A tyrosine at the end of a helix is the landmark of the site studied here, on a bacterial polymerase beta nucleotidyltransferase domain-containing protein. The binder is an antibody Fv, and in the starting design both VH and VL reach this ring. All structures and changes in binding described here come from computation, and none has been measured.

Target sequence: MKYGLKDKYLKEIIKVLNGYKEIDEAVLFGSRALGNYKNTSDIDIALKGKSVTNFLTASLKSKIEDESIIPYFFDFIAYDKLNHRDLMEHIDKYGIRIYKRDDN

Starting design: VH: QVQLVQSGAEVKKPGASVKVSCKASGYTFTDYHMHWVRQAPGQGLEWMGYINPEDGETSYHQNFKDRVTMTRDTSISTAYMELSRLRSDDTAVYYCARNLTPESLVHFLAIWGQGTTVTVSS VL: DIVMSQSPSSLSASVGDRVTITCKSSQSLYLKYVKVNLLAWYQQKPGKSPKLLIYWASQLESGVPDRFSGSGSGTDFTLTISSLQPEDFATYYCQQTYDGATFGQGTKLEIK

Backbone model:
């Protein structure tokens, strides 16, 4: 169990992310990355990729929350579209990369 | 019970190297970053850096990066700190310390070893 | 580099006194998005390893007596001992973890 999440949920998250060619990397942020999460805390994930749009993040949220066994709410954001300096600093300094696309 | 047990005191001449060990027990060694902190006689605490025991990746404070090497052996749950080209002002107690939270980059140091005295004298 | 300045460098107090120790950082330790301060306090008795007292500026570590408390945000932080006990004779360090780790120079607390 990492970040307050069972290994099967982390594996399922990665499997879903790998289905989107637009996603180059995924970075866990927020309370789960810092270690001060509560049982009810959302799963905050920053998606890196030039083709990642806000529509993709909304679609991914809907897919993973409606179609998976994962009993948590997600907050996906498009990292390359951010203009929130405090959030970018948090992601850059304390974010934990949980996924990186292999080009093979 | 979580415990960090360090190797014994060392006496070295200037120019030598020292390697201090820190054996972990009572928890999953690879889940937590291991830090090294030193304290010169009558002085405060000085953070040297950390190692991630899972993959062996390190982050060193710039004051030490040219002379320090941190390693680990996961088969015996032991971390190592080696400081080379010793000077007399490297005389200090060297502590290993474990991170509070698994895999966190937030460096709150919850568990400390007993310390290893390293004396550097000509 | 983030500089951590403690005040006072030393003090003497009597058993039962309320004691405050301050810590000032050269830059803010507050993470606005998650609303936390990256500041810890440690106690070190002579010849012993440091002991974590407080993390996230105000959260007591397990087993720490509730006479210890931490407060402050941003650049200014305070450790308070509400009723000093003989076993509280020690040196106290603040520590930032906004960028690496840096300790304050320490505050030596002596009991009259």
């Amino acid at each position: 169990m990492k970040y307050g999440l069972k290994d099967k949920y982390l594996k399922e998250i990665i499997k879903v992310l790998n289905g989107y060619k637009e996603i180059d990397e995924a970075v866990l942020f927020g309370s789960r990355a810092l270690g001060n999460y509560k049982n009810t805390s959302d799963i905050d994930i920053a998606l890196k990729g030039k083709s990642v749009t806000n529509f993709l993040t909304a679609s991914l949220k809907s897919k993973i929350e409606d179609e998976s066994i994962i009993p948590y709410f997600f907050d996906f954001i498009a990292y390359d579209k951010l203009n929130h300096r405090d959030l970018m600093e948090h992601i850059d300094k304390y974010g934990i990369r949980i996924y990186k696309r292999d080009d093979n | 019970q979580v415990q960090l047990v360090q190797s014994g005191a060392e006496v070295k001449k200037p120019g030598a190297s020292v390697k201090v060990s820190c054996k972990a027990s009572g928890y999953t060694f690879t889940d937590y970053h291991m830090h090294w902190v030193r304290q010169a006689p009558g002085q405060g605490l000085e953070w040297m850096g950390y190692i991630n025991p899972e993959d062996g990746e390190t982050s060193y404070h710039q004051n030490f990066k040219d002379r320090v090497t941190m390693t680990r052996d996961t088969s015996i749950s032991t971390a190592y700190m080696e400081l080379s080209r010793l000077r007399s002002d490297d005389t200090a107690v060297y502590y290993c310390a474990r991170n509070l939270t698994p895999e966190s980059l937030v460096h709150f140091l919850a568990i400390w070893g007993q310390g290893t005295t390293v004396t550097v004298s000509s | 580099d983030i500089v951590m300045s403690q005040s006072p460098s030393s003090l003497s107090a009597s058993v039962g006194d309320r004691v405050t120790i301050t810590c000032k950082s050269s830059q803010s330790l507050y993470l606005k998005y998650v609303k936390v301060n990256l500041l810890a306090w440690y106690q070190q008795k002579p010849g012993k390893s440091p002991k974590l007292l407080i993390y996230w500026a105000s959260q007591l570590e397990s087993g720490v007596p509730d006479r210890f408390s931490g407060s402050g945000s941003g650049t200014d932080f305070t450790l308070t001992i509400s009723s000093l006990q003989p076993e509280d004779f020690a040196t106290y360090y603040c520590q930032q973890t906004y960028d690496g780790a840096t300790f304050g120079q320490g505050t030596k607390l002596e009991i009259k």

Numbering is sequential along each chain and follows no antibody scheme. At the start, CDR-H3 and CDR-L1 meet around that tyrosine, target Tyr94, and target Leu34. CDR-L2 also touches Leu34, CDR-L3 lies along the helix carrying Tyr94, and CDR-H2 forms a salt bridge with target Lys2.

Trial 1 changes VH Val106 to Ile, and predicted affinity stays about the same. Both side chains rest against target Leu34 and Tyr94, so the extra carbon finds no new partner. VL Thr97 loses its backbone hydrogen bond to target Tyr94. The starting design remains the current lead.

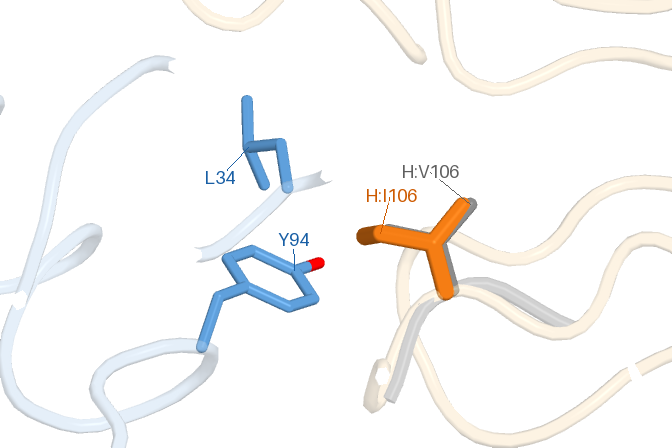
VH Val106 to Ile beside target Leu34 and Tyr94, with the old side chain gray, the new one orange and target residues blue. Dashes in these pictures mark polar contacts in a single prediction; the text follows the consensus of the predictions, so the two can differ.

Trial 2 combines VH Ser104 to Thr with VH Leu105 to Arg, and the modelled interaction gets stronger. The serine hydrogen bonds to the backbone of target Leu34, whereas threonine also reaches that of Ala33. Arginine exchanges leucine's contact with target Tyr94 for hydrogen bonds to the backbone of target Lys93 and Gly95, and the VL Thr97 bond is lost. Better engagement of the target backbone may explain the gain, though neither mutation can be credited alone. Both are carried forward.

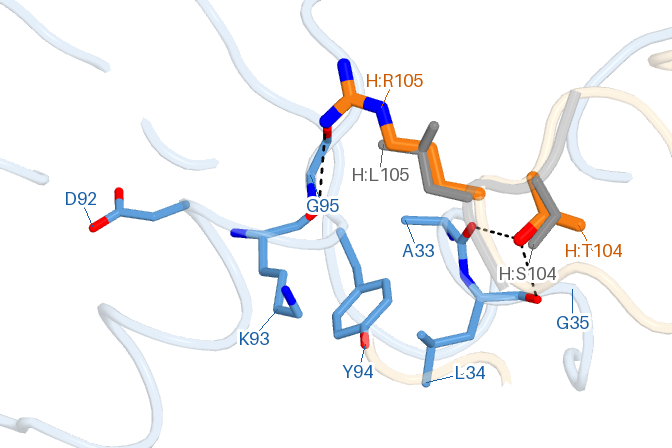
VH Ser104 to Thr and Leu105 to Arg, with target Ala33, Leu34, Lys93, Tyr94 and Gly95.

In trial 3, VH His107 to Tyr makes little difference to predicted binding. Neither ring has a persistent contact with the target. VH Arg105 loses its bond to the backbone of target Lys93 at no evident cost, and histidine stays.

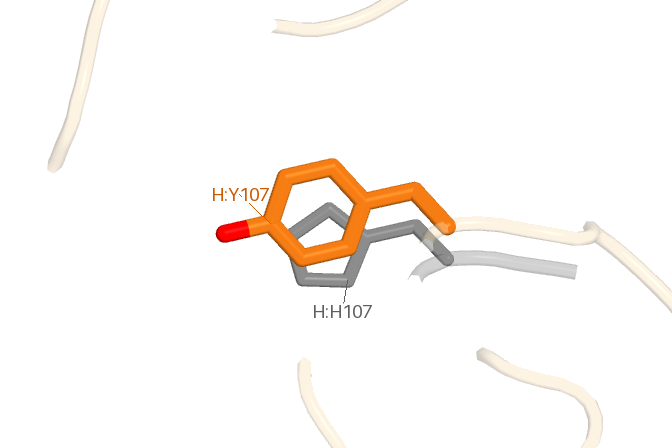
VH His107 to Tyr, with no target residue near enough to be drawn.

Trial 4, VH Arg105 to Gln, leaves predicted affinity essentially level. Glutamine gives up the bonds to the backbone of target Lys93 and Gly95 and lies against Tyr94, while VH Glu103 gains a hydrogen bond to target Tyr3. These changes may offset one another, and the current lead keeps arginine.

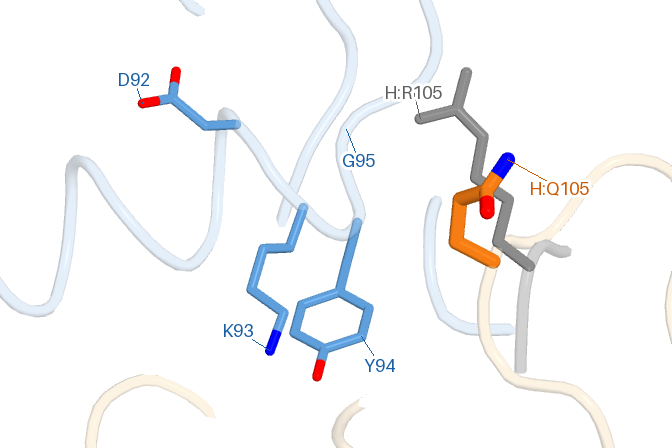
VH Arg105 to Gln near target Lys93, Tyr94 and Gly95.

Trial 5 changes VH Val106 to Pro, which is predicted to weaken binding. Proline still touches target Leu34 and Tyr94, but VH Thr104 now merely rests on target Ala33 and Leu34, without hydrogen bonding to their backbone. Proline restricts the main chain and probably shifts the loop out of the geometry those bonds need. Valine is retained.

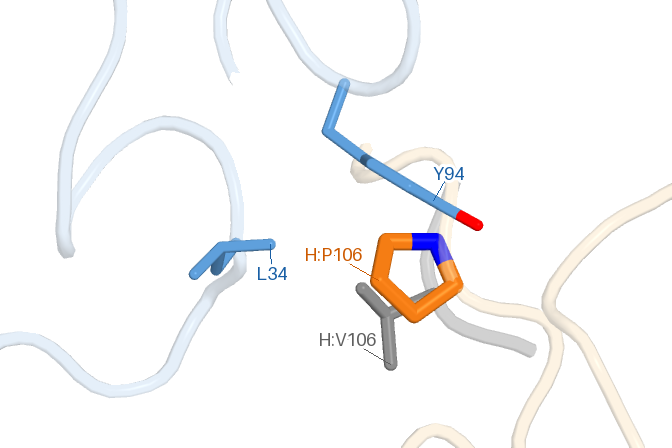
VH Val106 to Pro beside target Leu34 and Tyr94.

With VH Arg105 to Met in trial 6, the modelled interaction is about as strong as before. Methionine replaces the bonds to the target backbone with packing against target Lys93 and Tyr94. VH Glu103 gains a bond to target Tyr3, while VL Tyr98 stops leaning on target Lys93. A positive charge seems unnecessary here, but the mutation is not adopted.

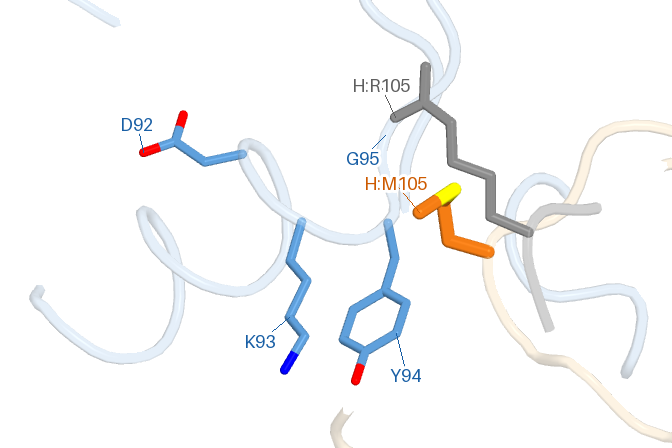
VH Arg105 to Met near target Lys93, Tyr94 and Gly95.

Trial 7 changes VL Tyr98 to Ile, with no clear shift in predicted affinity. Tyrosine hydrogen bonds to target Glu89, lies against Lys93, and bonds through its backbone to Lys93 and Tyr94. Isoleucine preserves only the backbone bond to target Lys93, suggesting that the ring contributes little. The current lead is unchanged.

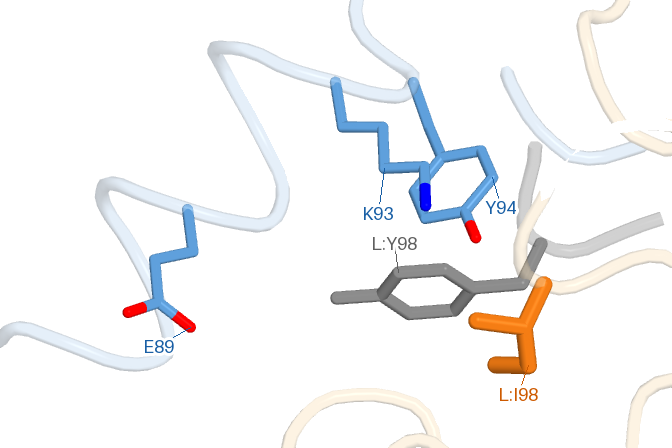
VL Tyr98 to Ile with target Glu89, Lys93 and Tyr94.

Trial 8 changes VL Val34 to Asp, and predicted affinity rises. Aspartate keeps valine's contacts with target Leu34 and His90 and adds a hydrogen bond to the histidine, while VL Leu31 comes to touch target Leu34. A short carboxylate is a good acceptor for an imidazole NH, which plausibly explains the gain. This design becomes the current lead.

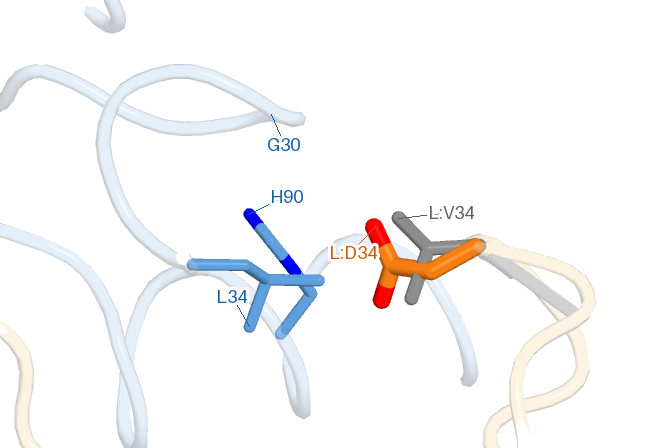
VL Val34 to Asp among target Gly30, Leu34 and His90.

In trial 9, VH Thr101 to His is predicted to leave binding much as it is. Histidine sits against target Gly35, as threonine does, and adds a hydrogen bond to its backbone. Such a bond may do little more than replace one to water. Threonine stays.

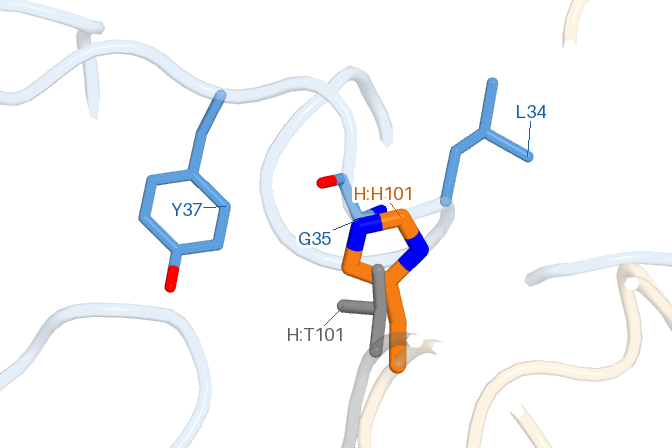
VH Thr101 to His near target Leu34, Gly35 and Tyr37.

Trial 10, VH Glu103 to Tyr, yields a design expected to be a stronger binder. Both residues contact target Lys2 and Tyr3. Elsewhere, packing is lost between VL Lys32 and target Asp86, and between VL Asp34 and target His90. The contacts alone do not explain the gain, although an aromatic ring may cover the same partners more fully. The mutation is carried forward.

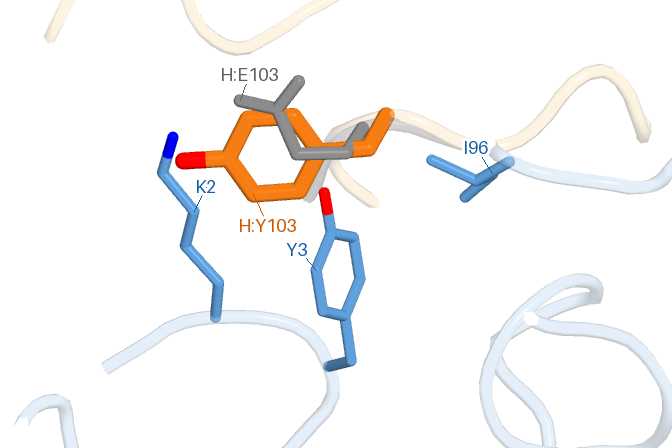
VH Glu103 to Tyr with target Lys2, Tyr3 and Ile96.

Trial 11 changes VL Tyr98 to Glu, and predicted affinity holds steady. Glutamate keeps the backbone bond to target Lys93 and adds a salt bridge to it, but drops the bond to target Tyr94. VH Arg105 also loses its bond to target Gly95. The new charge pair may only balance these losses, and it is not kept.

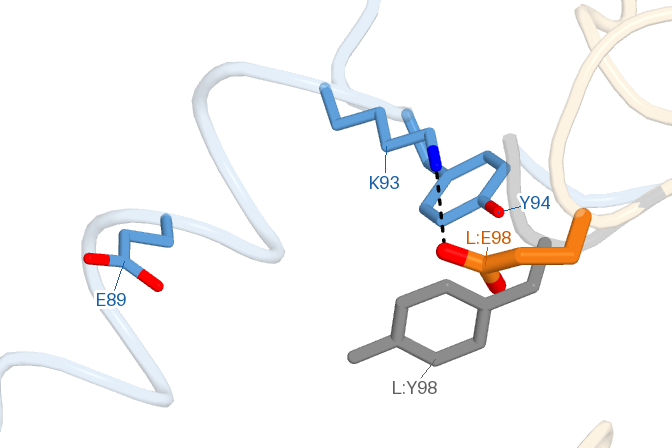
VL Tyr98 to Glu with target Glu89, Lys93 and Tyr94.

In trial 12, VH Thr104 to Ile makes the modelled interaction far weaker. Isoleucine touches target Ala33, Leu34 and Gly35, but has no hydroxyl, and the hydrogen bonds to the target backbone disappear. VH Thr101 also loses contact with target Gly35. Since both side chains are beta-branched, the likely cause is the exchange of a hydroxyl for nonpolar bulk against polar backbone. Threonine is retained.

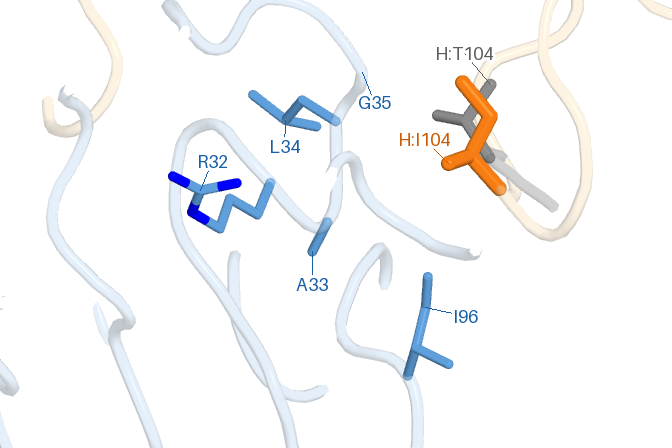
VH Thr104 to Ile beside target Ala33, Leu34 and Gly35.

Trial 13 repeats VH Arg105 to Gln on the current lead, and predicted binding is again about the same. Contact with target Tyr94 replaces the bond to the backbone of target Gly95, while VL Lys32 and VL Asp34 regain their packing against target Asp86 and His90, respectively. Arginine stays, though the position appears tolerant.

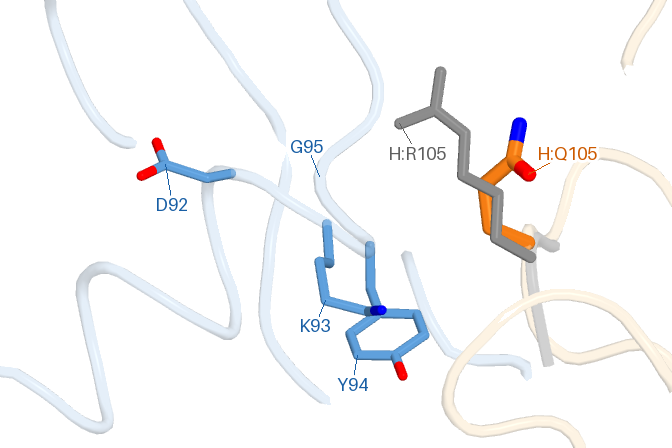
VH Arg105 to Gln near target Asp92, Lys93, Tyr94 and Gly95.

Trial 14 pairs VH Thr101 to Trp with VL Asp34 to Val, and predicted affinity falls. Tryptophan keeps the contact with target Gly35. Valine touches target Leu34 and His90 but cannot hydrogen bond to the histidine, and VL Leu31 parts from target Leu34. New packing elsewhere against target Asp86, His90 and Tyr94 does not compensate. Losing aspartate is a likely cause, given trial 8, but tryptophan may contribute. Neither mutation is kept.

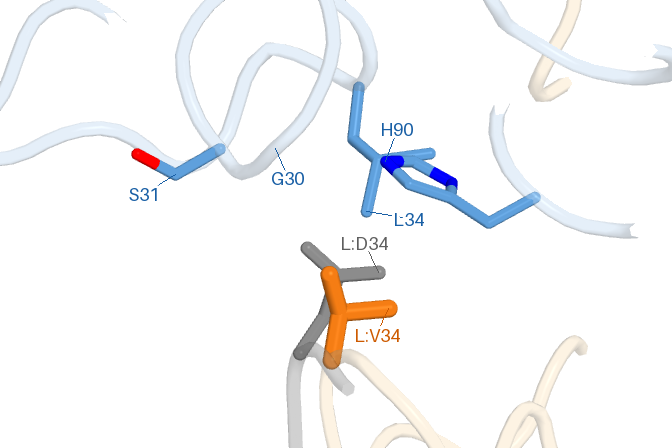
VL Asp34 to Val among target Gly30, Ser31, Leu34 and His90.

In trial 15, VH Thr104 to Ser and VL Asp34 to Val together are predicted to weaken binding. Serine bonds to the backbone of target Leu34 but no longer to Ala33. Valine settles against target Gly30 and Leu34, without the bond to His90. VL Leu31 again leaves target Leu34, while VH Arg105 meets target Tyr94. Both reversions remove hydrogen bonding, so their shares cannot be separated. The current lead stands.

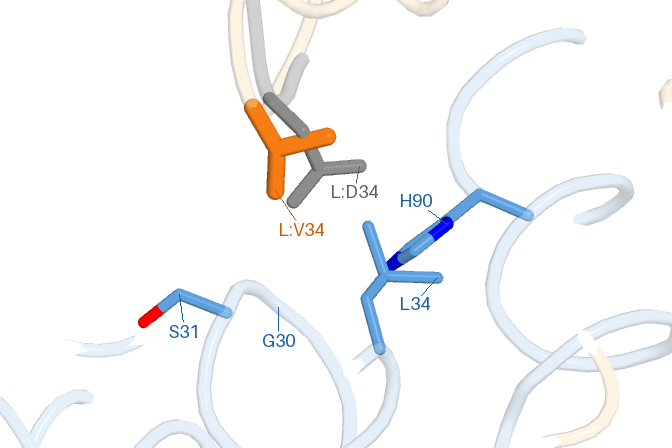
VL Asp34 to Val beside target Gly30, Leu34 and His90.

Trial 16 combines VH Thr104 to Tyr with VL Trp56 to Met, and the result is expected to be a much weaker binder. Tyrosine abandons the backbone of target Ala33 and Leu34 for Ile96, whereas methionine keeps tryptophan's contacts with target Leu34 and Asn36. VH Thr101 and Val106 lose target Gly35 and Leu34, respectively, and new contacts form with target Lys2, His90 and Asp92. This pattern suggests that the bulky tyrosine displaces CDR-H3, although a cost from methionine cannot be excluded. Neither mutation is adopted.

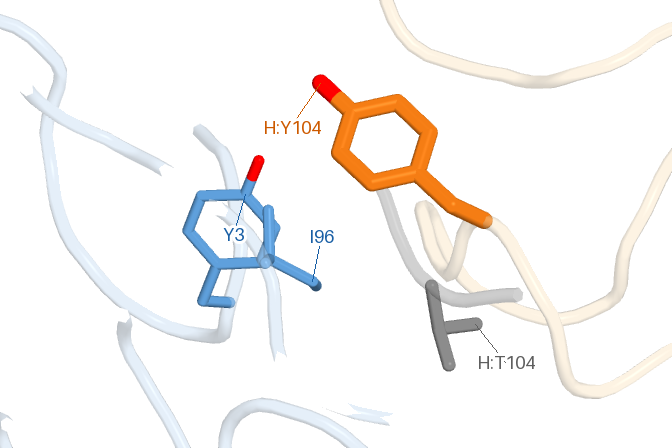
VH Thr104 to Tyr near target Tyr3 and Ile96, with the old binder laid onto the new pose.

The best design overall is that of trial 10, carrying VH Glu103 to Tyr, VH Ser104 to Thr, VH Leu105 to Arg and VL Val34 to Asp. It is predicted to bind far more strongly than the starting design, with moderate confidence in the modelled interface.

Final design: VH: QVQLVQSGAEVKKPGASVKVSCKASGYTFTDYHMHWVRQAPGQGLEWMGYINPEDGETSYHQNFKDRVTMTRDTSISTAYMELSRLRSDDTAVYYCARNLTPYTRVHFLAIWGQGTTVTVSS VL: DIVMSQSPSSLSASVGDRVTITCKSSQSLYLKYDKVNLLAWYQQKPGKSPKLLIYWASQLESGVPDRFSGSGSGTDFTLTISSLQPEDFATYYCQQTYDGATFGQGTKLEIK

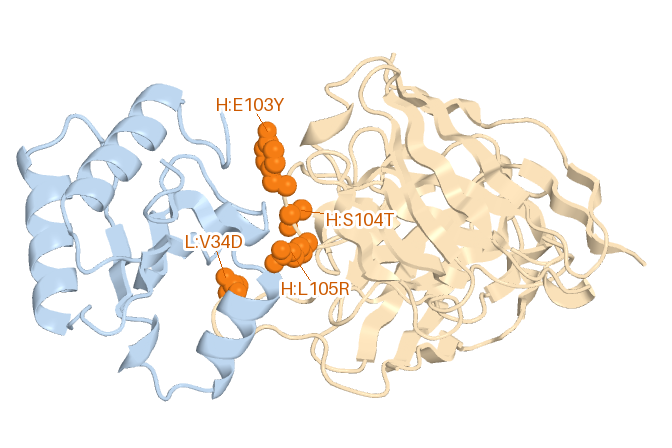
The final complex, with the target pale blue, the binder pale orange and side chains that differ from the start as orange spheres.

For this target, the predictions favor small polar side chains set within a frame of nonpolar packing. VH position 104 is best served by a compact hydroxyl-bearing residue such as threonine, facing the backbone of target Ala33 and Leu34. Aspartate is favored over valine at VL position 34, opposite target His90, and tyrosine over glutamate at VH position 103, against target Lys2 and Tyr3. Around them, VH Val106 and VL Leu31, Leu38 and Trp56 cover the surface formed by target Leu34 and Tyr94.

The predictions allow more freedom elsewhere: arginine, glutamine or methionine at VH 105, valine or isoleucine at VH 106, threonine or histidine at VH 101, and varied side chains at VL 98, whose backbone bond to target Lys93 persists. They argue against isoleucine and probably other bulky residues at VH 104, against proline at VH 106, and against giving up the hydrogen bond to target His90.